# Side-chain choices for a minibinder against a Lactobacillaceae surface protein

The site on this aggregation promoting factor-like surface protein from Lactobacillaceae poses a mixed chemical problem. Aromatic rings lie among charged side chains, histidines and exposed backbone groups, so a binder has to cover nonpolar surface while finding partners for the polar atoms it buries. Every structure and outcome here is computed, and none rests on a measured affinity.

Target sequence: MVTDVTSSLVSSNVTTAQASTKVSASQKKKIAKINAGLSKKQKKAKNWIAYHESRYNYRARNGHCYGRYQLLKSYLHGDYSPANQEKTANKYVKGRYGSWTKAKSFWQHHHWY

Starting design, a helical minibinder of 74 residues: QSVRDEMRREIRESFGVELSEEEFDRALREGLAMLAEASREGGVSPEEQARQYRENPLEERGFDLVLRKVRNRV

Structure prediction before any mutation:
Amino acid sequence: MVTDVTSSLVSSNVTTAQASTKVSASQKKKIAKINAGLSKKQKKAKNWIAYHESRYNYRARNGHCYGRYQLLKSYLHGDYSPANQEKTANKYVKGRYGSWTKAKSFWQHHHWY
Amino acid sequence: QSVRDEMRREIRESFGVELSEEEFDRALREGLAMLAEASREGGVSPEEQARQYRENPLEERGFDLVLRKVRNRV
């Protein structure tokens, strides 16, 4: 009886996934909308920075820096959700560098952004 | 300057680095100059920069710059 075992594991995984997975389906949908205006090149540069800053980890901690993009916690205004990290990182980069590819170039020269 | 003292304390607590007031100010000036140049190269208008500054006061942005420079060197 594969259905009972598989359904139980899937059901348990879905419930546990909401508690233990890094990003919920609702958050993934919000993130997709937040990043919809970025070209493929900009998304690639954004992910490059995410890797080098945190290894993609939305819960990475380093002093007052937090999350996937290692922003100052104060920039997140108490909302540590993946979607808010994505939105806040886009604002940070636009205001500071103009684009994610420019931010990547800066990071490659200075090893920070 | 109590804000600067708080920033230097946070750097010490976060990374074990003790910066004198002069070292902090120099790192801040250097970071701001690098940011201004990067912003010009990226085509960030003065109006967009002003909007960013209203959201994140200059001293907080200066702390962010110093913190990031120290973080990546330790």
């Amino acid at each position: 009886m594969v259905t009972d075992v598989t359904s139980s594991l899937v059901s348990s995984n879905v419930t546990t996934a909401q508690a233990s997975t890094k990003v919920s389906a609702s958050q993934k949908k919000k993130i997709a909308k937040i990043n919809a205006g970025l070209s493929k090149k900009q998304k690639k540069a954004k992910n490059w920075i995410a890797y080098h800053e945190s290894r993609y980890n939305y819960r990475a901690r380093n002093g007052h820096c937090y999350g996937r993009y290692q922003l100052l916690k104060s920039y997140l205004h108490g909302d540590y959700s993946p979607a808010n990290q994505e939105k806040t990182a886009n604002k940070y980069v636009k205001g500071r560098y103009g684009s994610w590819t420019k931010a990547k170039s800066f990071w490659q020269h200075h090893h920070w952004y | 300057q109590s804000v600067r003292d708080e920033m230097r304390r946070e750097i010490r607590e976060s990374f074990g680095v003790e910066l004198s007031e002069e070292e902090f100010d120099r790192a801040l000036r250097e970071g701001l100059a690098m940011l201004a140049e990067a912003s010009r190269e990226g085509g960030v208008s003065p109006e967009e920069q002003a909007r960013q500054y209203r959201e994140n006061p200059l001293e907080e942005r200066g702390f962010d710059l110093v913190l990031r420079k120290v973080r990546n060197r330790v």

Each trial is compared with the baseline, meaning the best design up to that point. All mutations are in the binder.

## Trial 1: K69Q

K69Q is predicted to boost binding and joins the baseline. On helix 4, both lysine and glutamine rest against target Trp112. Shedding a positive charge may suit a lysine-rich target, but the contacts do not explain the gain. Some even disappear, including a hydrogen bond from binder Gln52 to the backbone of target Lys91.

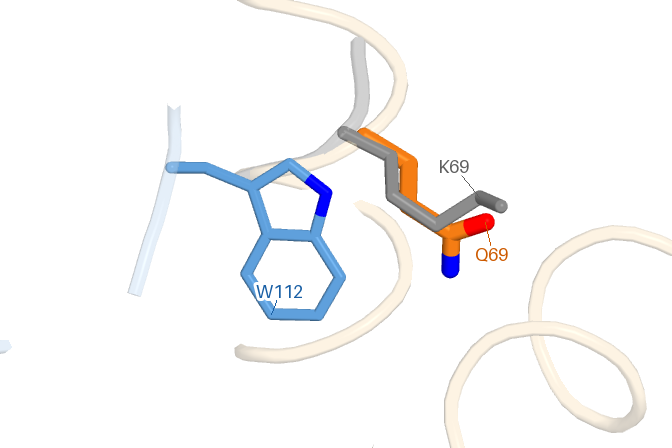
K69Q beside target Trp112, with the old side chain in gray, the new one in orange and the target's residues in blue. Each close-up shows one of several predicted models, with close polar atoms joined by dashes; the description keeps to bonds found in a majority of the models.

## Trial 2: F63I

With F63I the modelled interaction gets weaker, so Phe63 stays. Its ring extends from helix 4 to target His64 and Leu72, whereas isoleucine makes no lasting contact. The shorter, branched side chain probably cannot span that gap.

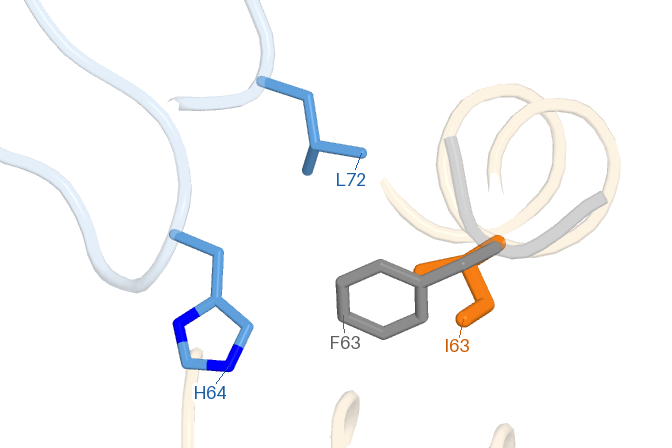
F63I with target His64 and Leu72.

## Trial 3: L67T

L67T is predicted to be tolerated, with no clear gain, and is not carried forward. Leu67 on helix 4 only grazes target His64 and Cys65, and threonine has no consistent contact. There seems to be little here to lose.

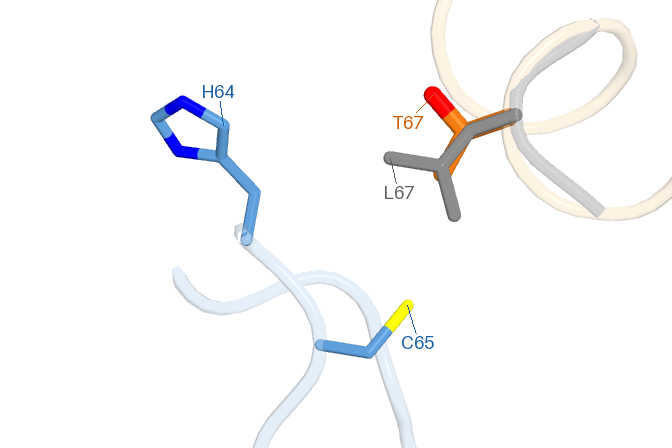
L67T near target His64 and Cys65.

## Trial 4: Q52D+F63Y

Q52D+F63Y is predicted to diminish binding, and the baseline stands. On helix 3, Gln52 lies against target Gly95, a contact the shorter aspartate gives up. Binder Tyr63 preserves the ring's packing with target His64 and Leu72. The lost contact, the new charge or the added hydroxyl could each be responsible, and this trial cannot separate them.

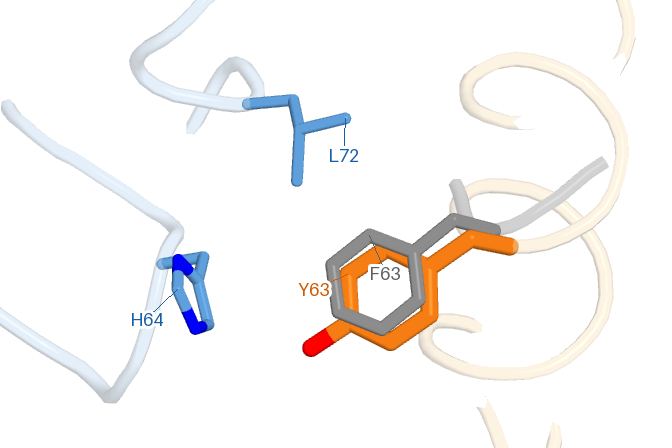
F63Y with target His64 and Leu72.

## Trial 5: N72A

The modelled interaction gets stronger with N72A, which is kept. Asn72 on helix 4 touches target His111 and Trp112 and hydrogen-bonds to the His111 backbone. Alanine retains only the Trp112 contact. Elsewhere, binder Arg71 gains a hydrogen bond to target Gln70, while binder Phe15 leaves target Asn62. Alanine favors helices and is easier to bury than an amide, which may outweigh the lost bond.

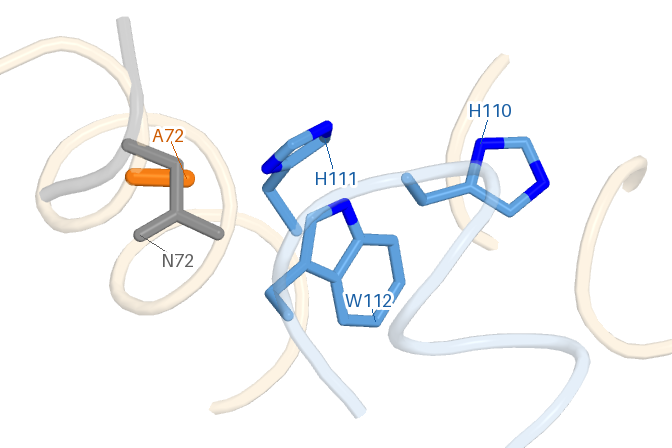
N72A beside target His110, His111 and Trp112.

## Trial 6: S14D+M34L

S14D+M34L is predicted to be advantageous, and both mutations enter the baseline. Ser14 on helix 1 scarcely reaches the target loop at Gly63 and His64. Aspartate settles against both residues and hydrogen-bonds to the backbone and side chain of His64.

On helix 2, Leu34 keeps methionine's contacts with target Phe106 and His110 but drops the one with Trp112. Binder Asp64 also regains contact with target Leu72. The new hydrogen bonds are a plausible source of the gain, although neither mutation can be credited alone.

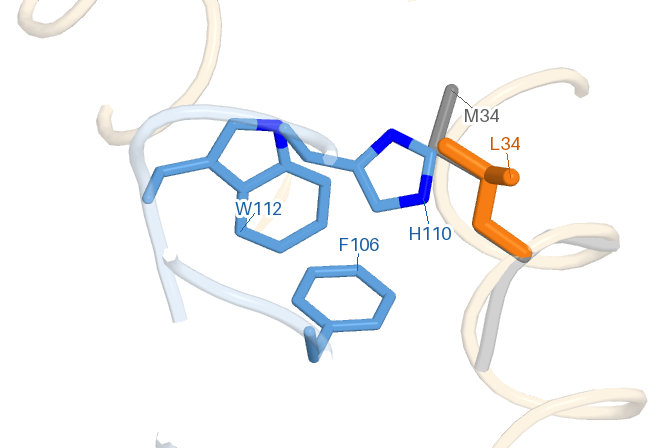
M34L with target Phe106, His110 and Trp112.

## Trial 7: S39D

S39D is predicted to be severely damaging and is discarded. Ser39 on helix 2 hydrogen-bonds to the backbone of target Arg96 through both its own backbone and its hydroxyl. The variant cannot be placed reliably on the target, so its contacts are unknown. A larger, charged group probably fits poorly where the two backbones come so close, even beside an arginine.

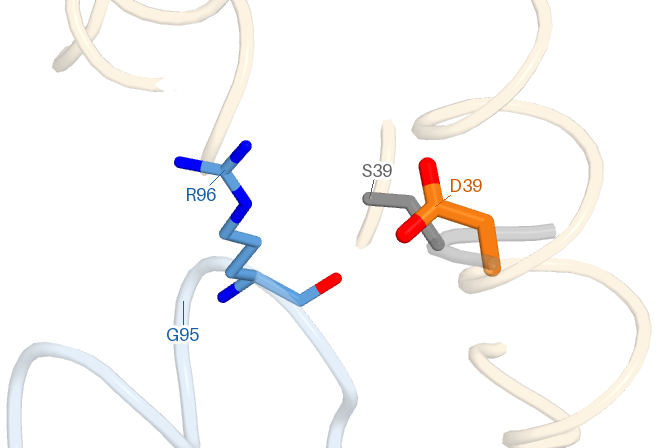
S39D near target Gly95 and Arg96.

## Trial 8: V44L

V44L makes the modelled interaction weaker, and valine is retained. From the loop after helix 2, Val44 nestles against target Gly95 and Tyr97. Leucine trades Tyr97 for Gly98, while binder Glu48 and Asp64 lose their packing with target Gly95 and Leu72, respectively. The longer side chain may nudge the binder out of a close fit.

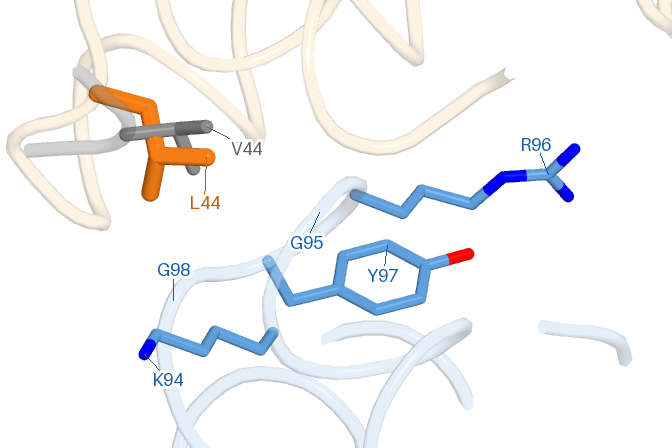
V44L along the target segment from Lys94 to Gly98.

## Trial 9: E55Y+R71Y

E55Y+R71Y is predicted to diminish binding sharply, so neither mutation is kept. Glu55 on helix 3 only brushes target His77 and Lys91. Arg71 on helix 4 does more, forming a salt bridge with target Glu53 as well as a hydrogen bond and packing with target Gln70. The variant has no dependable bound arrangement. Losing the arginine is the likelier cause, but that mutation is not tested alone.

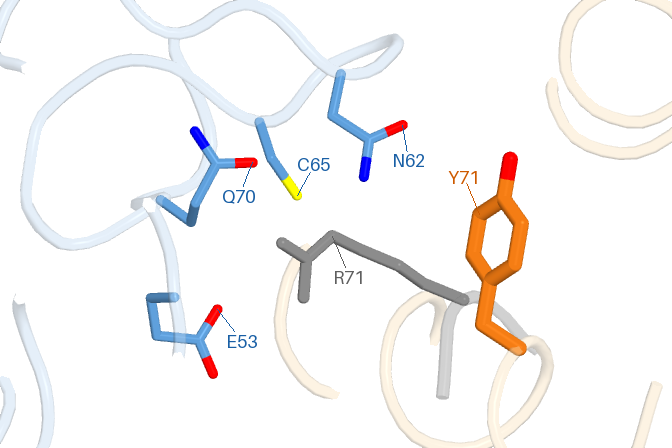
R71Y, laid onto the baseline's pose, with target Glu53, Asn62, Cys65 and Gln70.

## Trial 10: S39A

S39A leaves the modelled interaction about the same, and the baseline keeps serine. Alanine makes only glancing contact with target Arg96, without serine's hydrogen bonds. Bonds from binder Asp64 to target Tyr92 and from binder Arg68 to the target Tyr113 backbone also lapse. Taken with S39D, this suggests that a small, uncharged side chain matters more here than the hydroxyl.

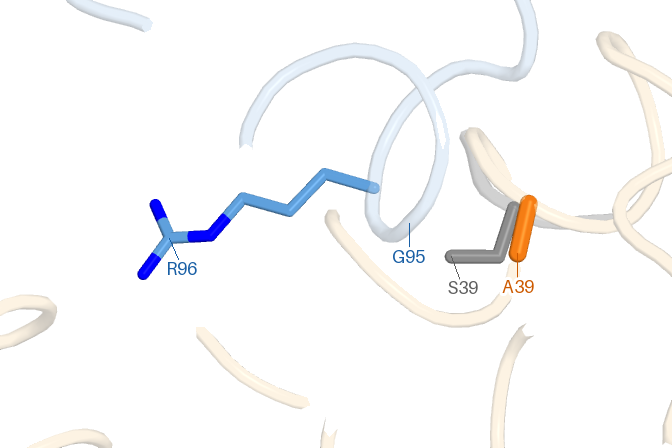
S39A near target Gly95 and Arg96.

## Trial 11: R68M

The modelled interaction gets far weaker with R68M, which is set aside. Arg68 on helix 4 hydrogen-bonds to target Tyr92 and the backbones of target Gln70 and Tyr113, and it lies against target Trp112. With methionine, no trustworthy complex emerges. Methionine offers length but no side-chain hydrogen-bond donors, so arginine's polar network appears to be worth more than any repulsion from nearby target Arg96.

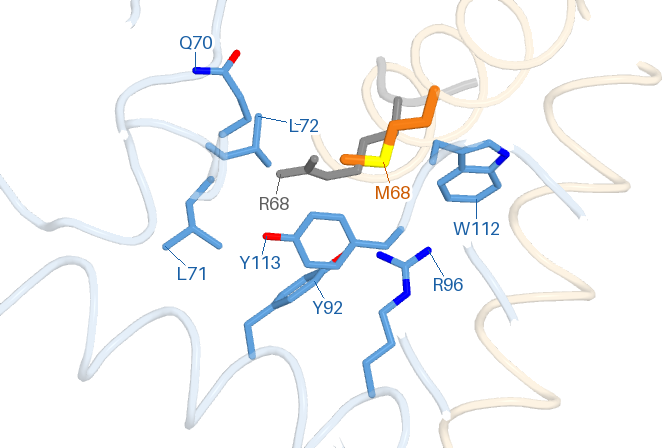
R68M among target residues including Gln70, Tyr92, Arg96, Trp112 and Tyr113.

## Trial 12: D14Y

D14Y is predicted to be damaging, and Asp14 remains. Tyrosine still covers target Gly63 and His64 but makes neither of aspartate's hydrogen bonds. Binder Glu10 picks up a bond to target His64, while binder Asp64 slips off target Leu72. Added bulk evidently does not replace a well-placed carboxylate at this loop.

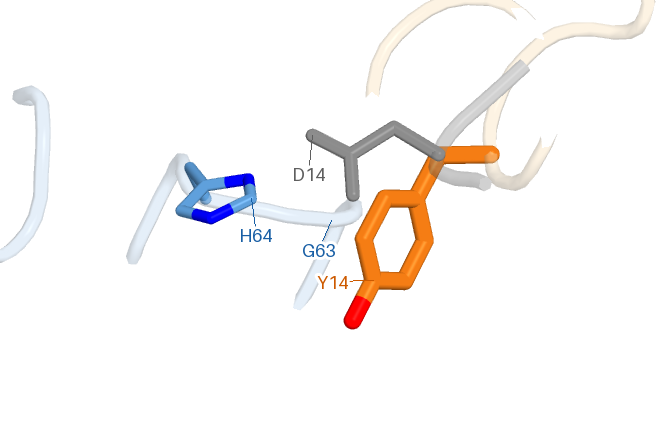
D14Y with target Gly63 and His64.

## Trial 13: E60S

A large drop in predicted binding follows E60S, leaving the baseline unchanged. Glu60 on helix 4 hydrogen-bonds to target Ser74, and the serine variant's position on the target is uncertain. Serine is probably too short to make that bond, though this hardly explains so large an effect. The glutamate's charge or its support of the helix may also matter.

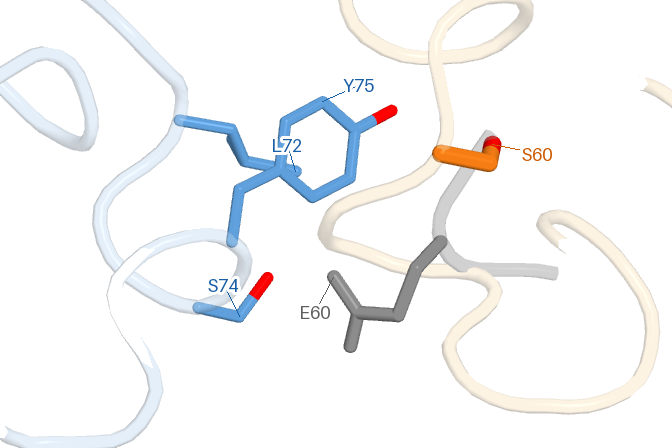
E60S, laid onto the baseline's pose, with target Leu72, Ser74 and Tyr75.

## Trial 14: A72G

A72G is predicted to diminish binding and is not adopted. Without the methyl group, the position loses target Trp112 and only skims His111. Binder Asp64 also loses its hydrogen bond to target Tyr92, although binder Arg51 gains one to the target Lys91 backbone. Alanine outranks both glycine and asparagine, consistent with a preference for a small, nonpolar helix former.

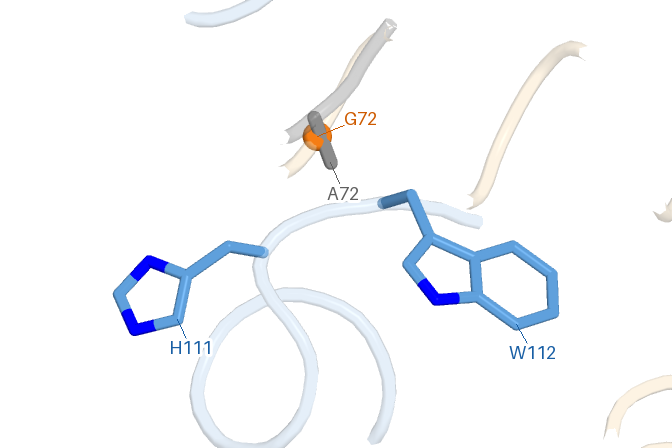
A72G beside target His111 and Trp112.

## Trial 15: D14N

With D14N the modelled interaction gets weaker, so aspartate stays. Asparagine still touches target Gly63 and hydrogen-bonds to the His64 side chain, but the backbone bond and packing with His64 are gone. Binder Asp64 again loses target Leu72. Since asparagine and aspartate are nearly the same size, the result points to the carboxylate's charge or its ability to accept hydrogen bonds at both oxygens.

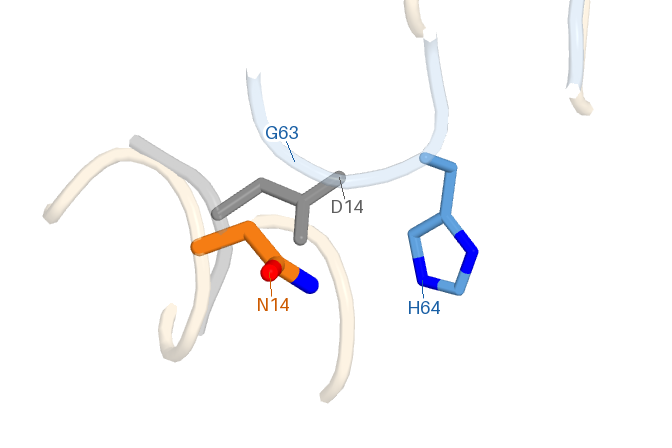
D14N with target Gly63 and His64.

## Trial 16: L34A+D64T

L34A+D64T is predicted to be highly damaging, and both mutations are dropped. Binder Ala34 reaches target Phe106 but no longer His110. On helix 4, Asp64 forms a salt bridge with target Arg96, hydrogen-bonds to target Tyr75 and Tyr92, and sits against Leu72 and Tyr75. Threonine keeps only the Tyr75 bond, and binder Arg68 loses its own bond to Tyr92. Disruption of this network probably contributes, but its share cannot be separated from that of L34A.

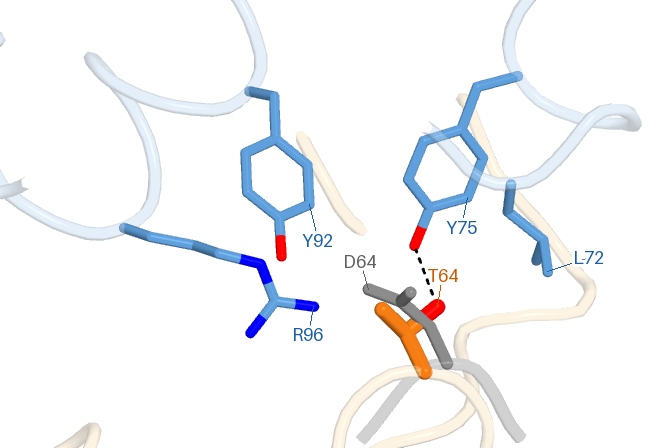
D64T with target Leu72, Tyr75, Tyr92 and Arg96.

## The resulting design

The best design is the baseline set in trial 6, carrying S14D+M34L+K69Q+N72A. Its modelled interaction is far stronger than that of the starting design, and its interface is predicted with confidence.

Final sequence: QSVRDEMRREIREDFGVELSEEEFDRALREGLALLAEASREGGVSPEEQARQYRENPLEERGFDLVLRQVRARV

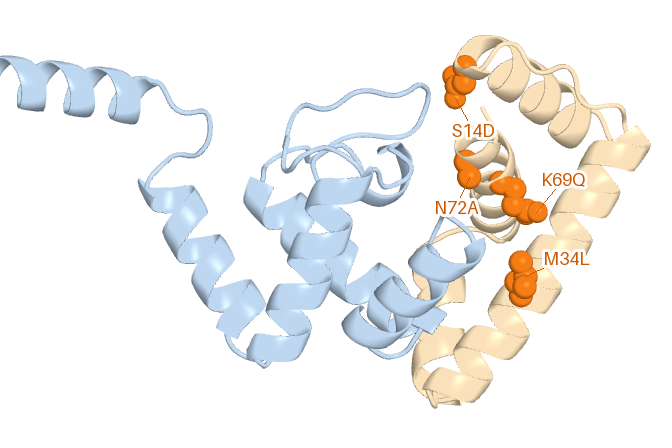
The whole final complex, with the target in pale blue, the binder in pale orange and the side chains that differ from the start as orange spheres.

## What this target wants from a binder

The predictions favor a set of charged side chains along binder helix 4. Glu60 reaches target Ser74, and Arg68 bonds to target Tyr92 and nearby backbone. Replacing either one alone is predicted to be very costly. Binder Asp64 and Arg71 pair with target Arg96 and Glu53, respectively, and also look worth preserving, although the evidence comes from paired mutations. On helix 1, the target's Gly63–His64 loop is better served by aspartate at binder position 14 than by asparagine or tyrosine.

Around these polar contacts, the models favor closely fitted shapes on the binder: phenylalanine over isoleucine at 63, valine over leucine at 44, and alanine over asparagine or glycine at 72. Neutral glutamine is preferred to lysine at 69. Leucine at 34 covers target Phe106 and His110, though its own contribution is not isolated. Position 39 accepts serine or alanine, and peripheral position 67 tolerates threonine.

The predictions argue against placing aspartate at 39, lengthening the side chain at 44, or stripping the charged groups that anchor helices 1 and 4 to the target.